Engineer: The target is a CENP-V/GFA domain-containing protein from Debaryomycetaceae: MSYTGSCLCGDVTFKLNGEPKRTITCYCTDCRKGSGALGQFISVYDTTNVEIKDPNSKVGEYVVQKTQSGTPKKKQFCTGCGCTIRTLPGKYKGEVSMMRQALLDDDFKNHVPQASIFNDEKERFTSGIKSEFY

The starting design is a 75-residue minibinder: QSERRLRARVQEIADRVLRALGIDDEDLGLIVLDVAEFAAKNPDASRDEVRAMLEEFGEELDEDITERILDGIAQ

How does it sit?

Analyst: Binder helix 1 runs along target residues Gln114 to Asp120, and the following loop meets target Thr29 and Gln68. Helix 2 lays Leu30 and Leu33 against a largely nonpolar patch, flanked by salt bridges to target Arg22, Lys73 and Lys75. Every structure and outcome here comes from computation rather than experiment.

Engineer: Take Asp34 to Ile with Phe57 to Ala. Asp34 pairs with target Arg22 and hydrogen-bonds to target Tyr92, where Phe57 rests. What are they likely to do to binding?

Analyst: Likely diminish it. Ile34 touches target Arg22 without a salt bridge, Ala57 hardly reaches the target, and binder Leu30 and Ile31 leave target Tyr92. Either substitution could be responsible. The starting design remains our template, the best so far.

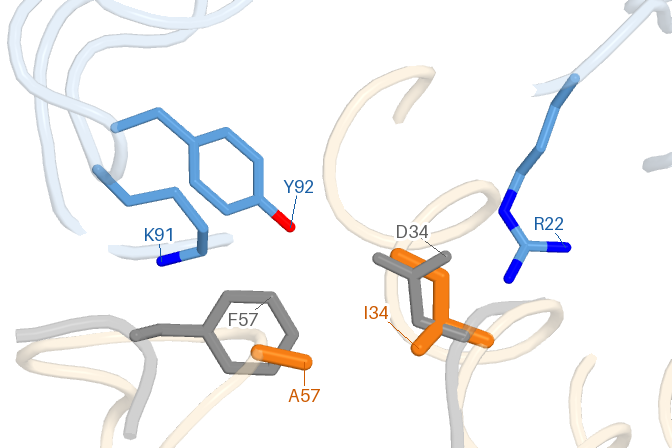
Asp34 to Ile and Phe57 to Ala, with old side chains gray, new ones orange, and target Arg22, Lys91 and Tyr92 blue. Only one of the repeated predictions is pictured each time, with dashes for its possible hydrogen bonds; the discussion ignores those that don't recur across predictions.

Engineer: Now Gly29 to Val with Asp34 to Met. Gly29 grazes target Ile117 and Phe118, and Asp34 pairs with target Arg22. Does this candidate hold on as well?

Analyst: No, it is predicted to hold far less well, with no reliable placement. Valine may crowd a tight spot, and methionine cannot form the salt bridge.

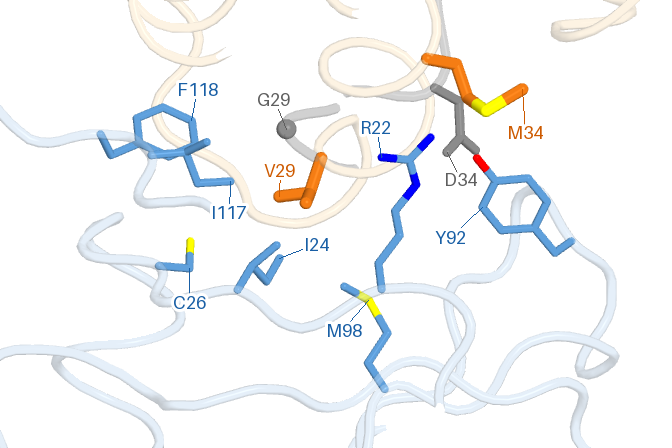
Gly29 to Val and Asp34 to Met, with target Arg22, Ile117 and Phe118.

Engineer: Phe57 rests on target Tyr92, and Glu59 hydrogen-bonds to target Thr71. Can Phe57 to Tyr with Glu59 to Lys out-bind the template?

Analyst: No, it ties in the predictions, so the template stays. Tyr57 preserves the aromatic contact. Lys59 gives up the hydrogen bond and approaches the like charge of target Lys93, at no evident net cost.

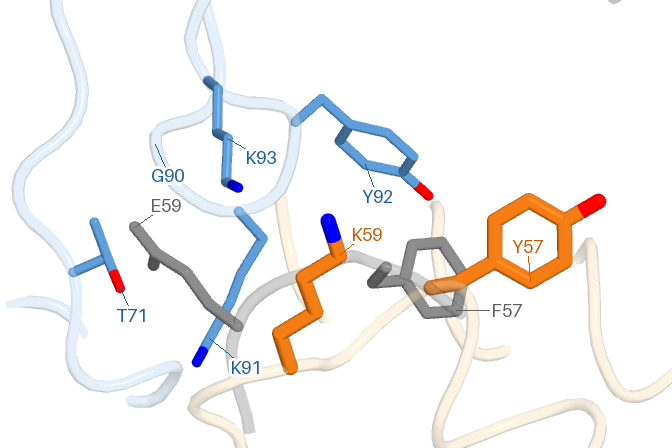
Phe57 to Tyr and Glu59 to Lys, with target Thr71, Tyr92 and Lys93.

Engineer: Asp24 hydrogen-bonds to target Thr29. Glu26 lies against target Cys28 and Met98, pairing with target Lys73 and Lys75. Tell me what Asp24 to Leu with Glu26 to Tyr does to affinity.

Analyst: It lowers predicted affinity. Leu24 touches target Phe118 and Glu121, and Tyr26 adds target Cys26, but the hydrogen bonds to target Thr29 and the lysine pairings vanish. The new packing apparently cannot compensate.

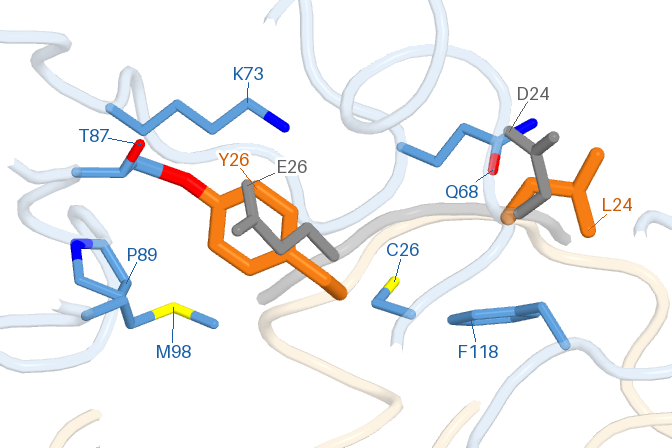
Asp24 to Leu and Glu26 to Tyr, with target Cys26, Lys73 and Phe118.

Engineer: Glu26 has those lysine partners, while Asp62 has no lasting contact. Does Glu26 to Gln with Asp62 to Pro improve recognition?

Analyst: No, modelled recognition is about the same, and neither is kept. Gln26 loses its salt bridges but stays against target Cys28 and Met98, while Pro62 meets target Ser69. The charge at 26 may be dispensable.

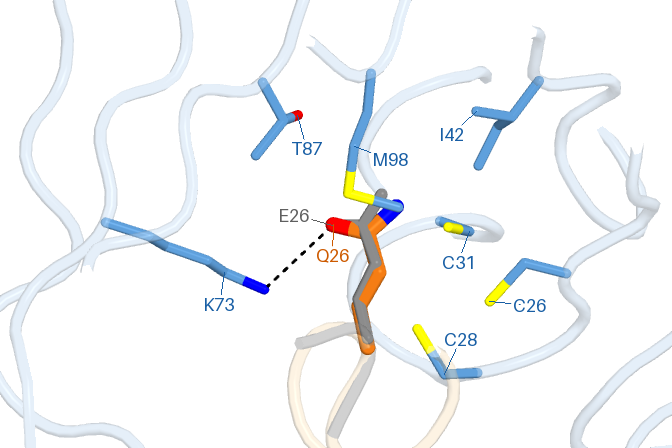
Glu26 to Gln, with target Cys28, Lys73 and Met98.

Engineer: Leu30 sits against target Val44, Tyr92 and Met98, and Leu61 against target Lys91. Judge Leu30 to Met with Leu61 to Ile: does binding drop?

Analyst: No, computed binding holds steady, as does the template. Met30 keeps those neighbors and adds target Ile24, while Ile61 loses contact. The patch seems to accept another flexible, nonpolar side chain.

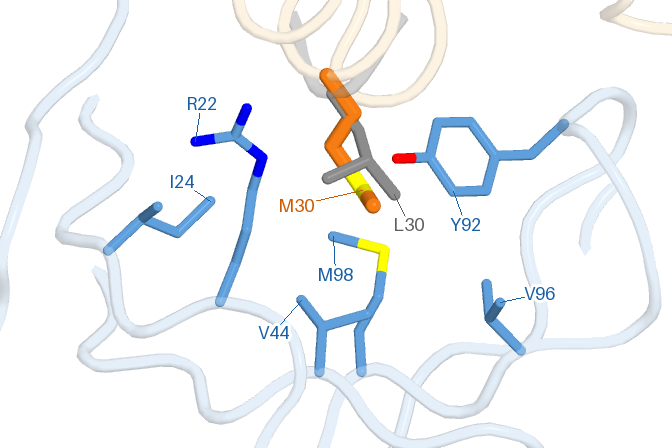
Leu30 to Met, with target Ile24, Val44, Tyr92 and Met98.

Engineer: Glu3 makes no lasting contact, and Arg19 forms a salt bridge with target Asp120. What are Glu3 to Arg and Arg19 to His likely to do to binding?

Analyst: Likely enhance it, and this candidate becomes the template. His19 both hydrogen-bonds to and leans on target Asp120, and binder Gln11 gains a hydrogen bond to target Ser116. Helix 1 may seat better, although Arg3, still out of contact, could contribute indirectly.

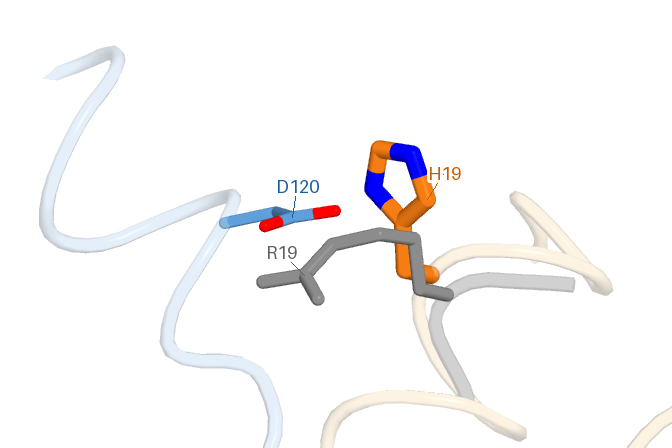
Arg19 to His, with target Asp120.

Engineer: Asp25 now only brushes target Thr67, Gln68 and Phe118. Glu26 retains its lysine partners but lies near target Asp30. With Asp25 to Met and Glu26 to Val, does the binder hold on as well?

Analyst: No, it is expected to hold less well. Met25 settles against target Thr67 and Gln68, but Val26 loses the salt bridges, and binder Asp27 loses its hydrogen bond to target Gly90. Valine may be too short and nonpolar here.

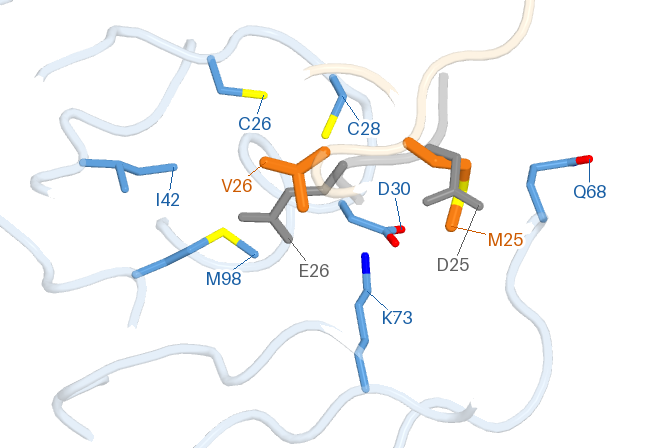
Asp25 to Met and Glu26 to Val, with target Asp30, Gln68 and Lys73.

Engineer: Ala14 has no lasting contact, and Glu26 sits between those target lysines and target Asp30. Can Ala14 to Ser with Glu26 to Gln out-bind the template?

Analyst: Yes, it is predicted to, and both carry forward. Gln26 hydrogen-bonds to target Lys73, Ser14 skims target Ser116, and binder Asp25 and Asp27 gain contact with target Thr67, though packing on target Tyr92 recedes. A neutral amide may ease repulsion from target Asp30. Since Gln26 only tied earlier, its partner or the changed template may matter too.

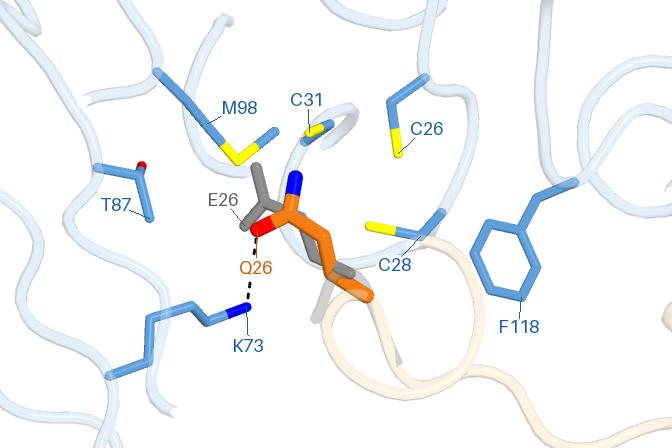
Glu26 to Gln, with target Cys26, Cys28, Lys73 and Met98.

Engineer: Arg7 hydrogen-bonds to target Gln114, and Leu30 now contacts target Pro89, Lys91 and Met98. Tell me what Arg7 to Phe with Leu30 to Pro does to affinity.

Analyst: It sharply lowers predicted affinity, leaving no trustworthy pose. Proline probably disrupts helix 2, and phenylalanine cannot replace arginine's hydrogen bond.

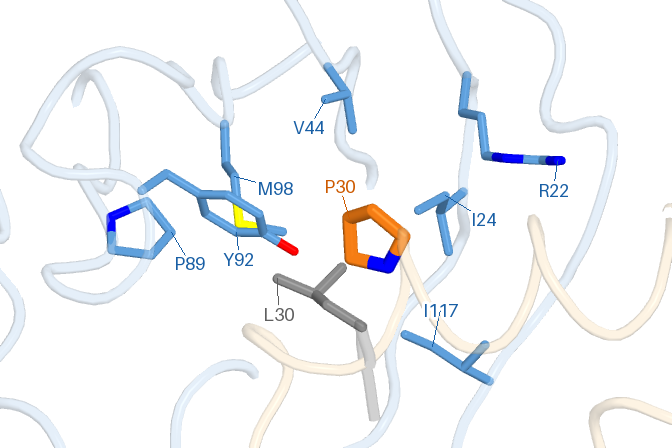
Leu30 to Pro, with target Val44, Pro89 and Met98.

Engineer: Leu18 covers target Ile117 and Phe118, while Leu61 grazes target Gln68. Does Leu18 to Tyr with Leu61 to Gln improve recognition?

Analyst: No, modelled recognition worsens greatly. Gln61 hydrogen-bonds to target Lys91, but Tyr18 loses target Phe118, and binder His19 and Asp24 shed some packing. The larger ring may unsettle this end of helix 1.

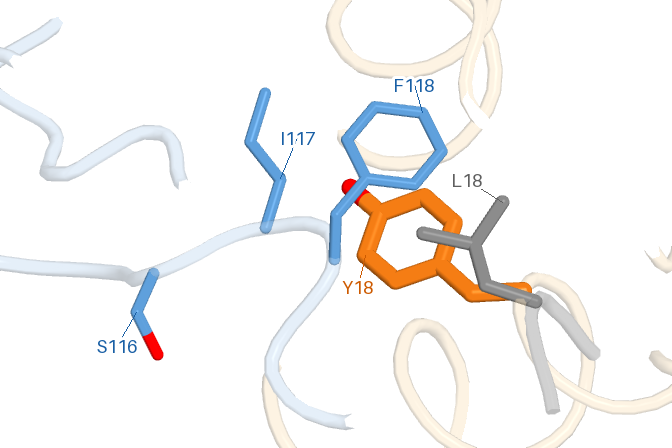
Leu18 to Tyr, with target Ser116, Ile117 and Phe118.

Engineer: Ile31 leans on target Lys91, and Glu59 hardly reaches target Lys93. Judge Ile31 to Gln with Glu59 to Lys: does binding drop?

Analyst: Yes, computed binding drops. Both new residues make only faint contact, and binder Gln26 loses its hydrogen bond to target Lys73. Lys59 appeared in an earlier tie, so lost nonpolar contact at 31 is the likelier, though unproven, cause.

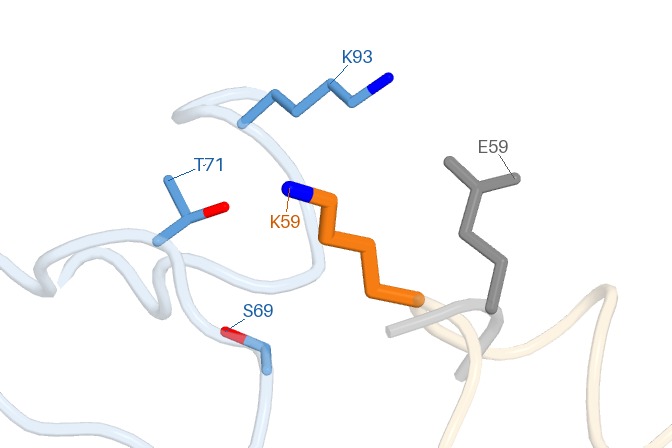
Glu59 to Lys, with target Ser69, Thr71 and Lys93.

Engineer: Asp24 hydrogen-bonds to the side chain and backbone of target Thr29, close to the like charge of target Glu121. Leu61 skims target Gln68. What are Asp24 to Leu and Leu61 to Ala likely to do to binding?

Analyst: Likely diminish it greatly. Leu24 meets target Phe118 and Glu121 but abandons target Thr29, and Ala61 has no lasting contact. Both Leu24 candidates fall behind, suggesting that the hydrogen bonds outweigh the repulsion.

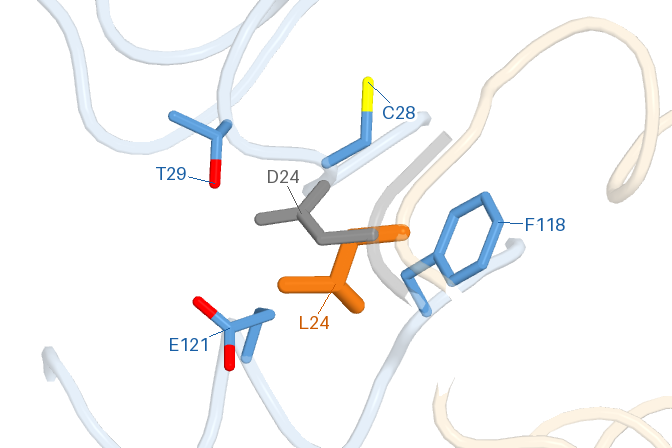
Asp24 to Leu, with target Thr29, Phe118 and Glu121.

Engineer: Asp34 now bridges target Arg22 and Lys91 and hydrogen-bonds to target Tyr92. Phe57 rests on target Lys91. With Asp34 to Val and Phe57 to Glu, does the binder hold on as well?

Analyst: No, it is expected to hold less well. Glu57 picks up the bonds to target Lys91 and Tyr92, but Val34 scarcely reaches target Arg22. An acid at 57 apparently cannot stand in for one at 34.

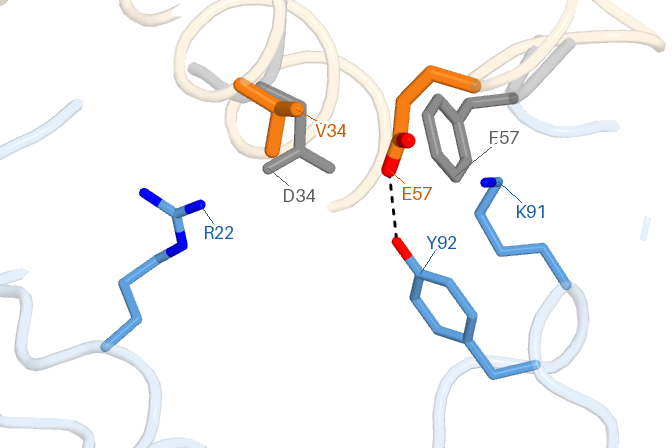
Asp34 to Val and Phe57 to Glu, with target Arg22, Lys91 and Tyr92.

Engineer: Leu28 touches target Gln68, and Glu60 touches target Gly70. Can Leu28 to His with Glu60 to Asp out-bind the template?

Analyst: No, it falls far short in the predictions. His28 reaches target Gln68 and Ser69, the shorter Asp60 loses contact, and binder Gln26 releases target Cys28 and Lys73. The start of helix 2 may shift, though these contacts hardly explain so large a drop.

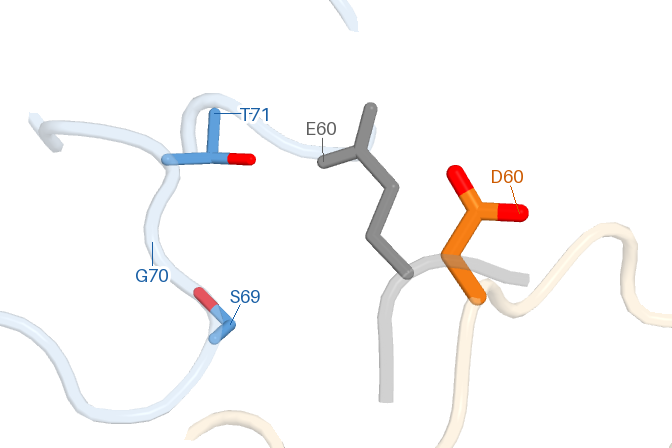
Glu60 to Asp, with target Ser69, Gly70 and Thr71.

Engineer: Gly29 brushes target Ile117 and Phe118, and Asp34 pairs with target Arg22 and Lys91. Tell me what Gly29 to Tyr with Asp34 to Arg does to affinity.

Analyst: It lowers predicted affinity steeply, and no dependable complex emerges. Tyrosine probably lacks room, while arginine would face positive charges. Either could suffice.

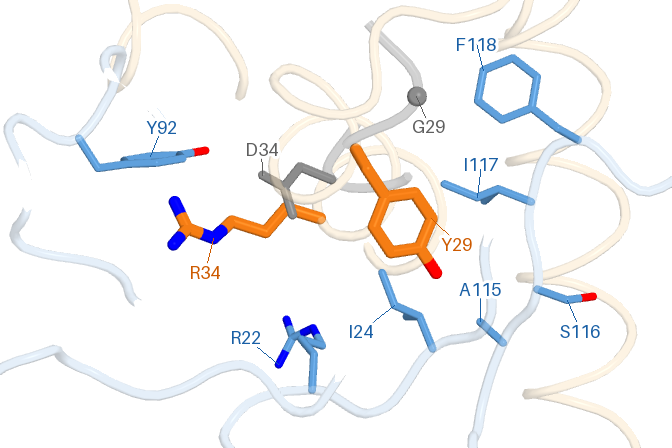
Gly29 to Tyr and Asp34 to Arg, with target Arg22, Ile117 and Phe118.

Engineer: Leu28 rests on target Gln68, and Phe57 on target Lys91. Does Leu28 to Glu with Phe57 to Leu improve recognition?

Analyst: No, modelled recognition is much worse. Glu28 still touches target Gln68, but Leu57 loses contact, and binder Asp24, Asp25 and Gln26 lose some packing. With the His28 result, this suggests that polar replacements at 28 unsettle the neighboring loop.

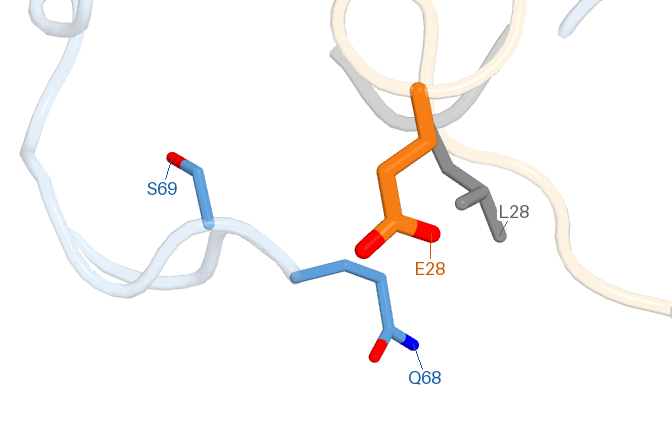
Leu28 to Glu, with target Gln68 and Ser69.

Engineer: Asp15 hydrogen-bonds to target Asn119, and Ile31 leans on target Lys91. Judge Asp15 to Phe with Ile31 to Val: does binding drop?

Analyst: Yes, computed binding drops heavily. Phe15 trades its hydrogen bond for contact with target Asp120. Val31 keeps target Lys91, but binder Asp25 and Asp27 leave target Thr67. An aromatic ring may suit that polar edge poorly, though valine could share responsibility.

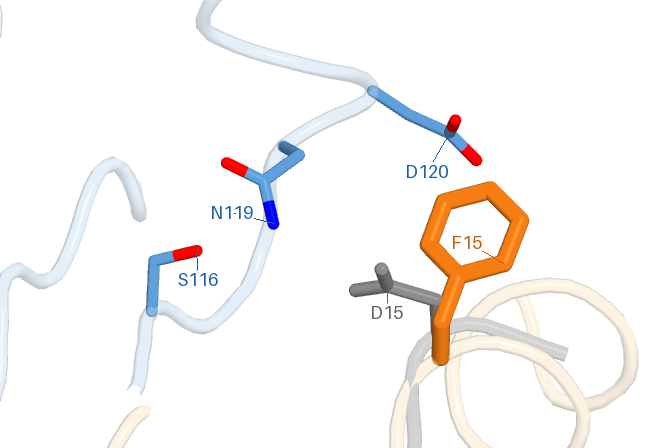
Asp15 to Phe, with target Ser116, Asn119 and Asp120.

Engineer: Which design comes out best overall?

Analyst: The template carrying Glu3 to Arg, Ala14 to Ser, Arg19 to His and Glu26 to Gln. It is predicted to bind far better than the start, with a confidently modelled interface: QSRRRLRARVQEISDRVLHALGIDDQDLGLIVLDVAEFAAKNPDASRDEVRAMLEEFGEELDEDITERILDGIAQ

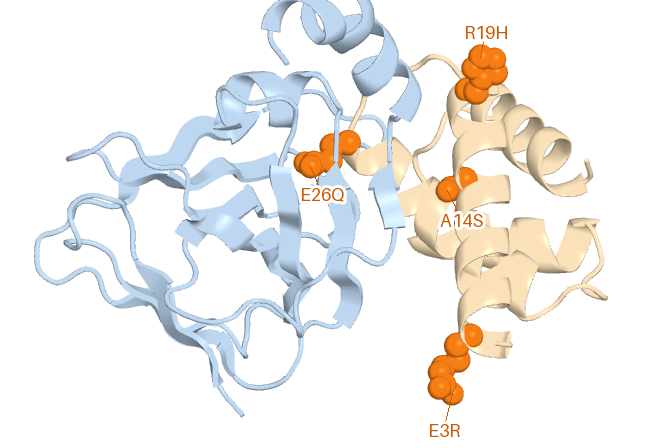
The whole final complex, with the target pale blue, the binder pale orange, and side chains that differ from the start as orange spheres.

Engineer: What does this target want from a binder?

Analyst: Substitutions came in pairs, so single-position preferences are inferences. Along binder helix 1, the predictions favor hydrogen-bonding residues at 7, 11, 15 and 19, facing target Gln114, Ser116, Asn119 and Asp120, with leucine at 18 covering target Ile117 and Phe118. They favor aspartate at binder 24 for target Thr29, and glutamine or glutamate at 26 for target Lys73, with glutamine in the best design.

On helix 2, they favor aspartate at 27 beside target Thr67 and Gly90, glycine at 29, nonpolar side chains at 28, 30, 31 and 33, and acids at 34 and 37 facing target Arg22. An aromatic ring suits binder 57. They disfavor bulk at 29, proline within helix 2, polar replacements at 28, and trading the aspartates at 15, 24 or 34 for nonpolar packing.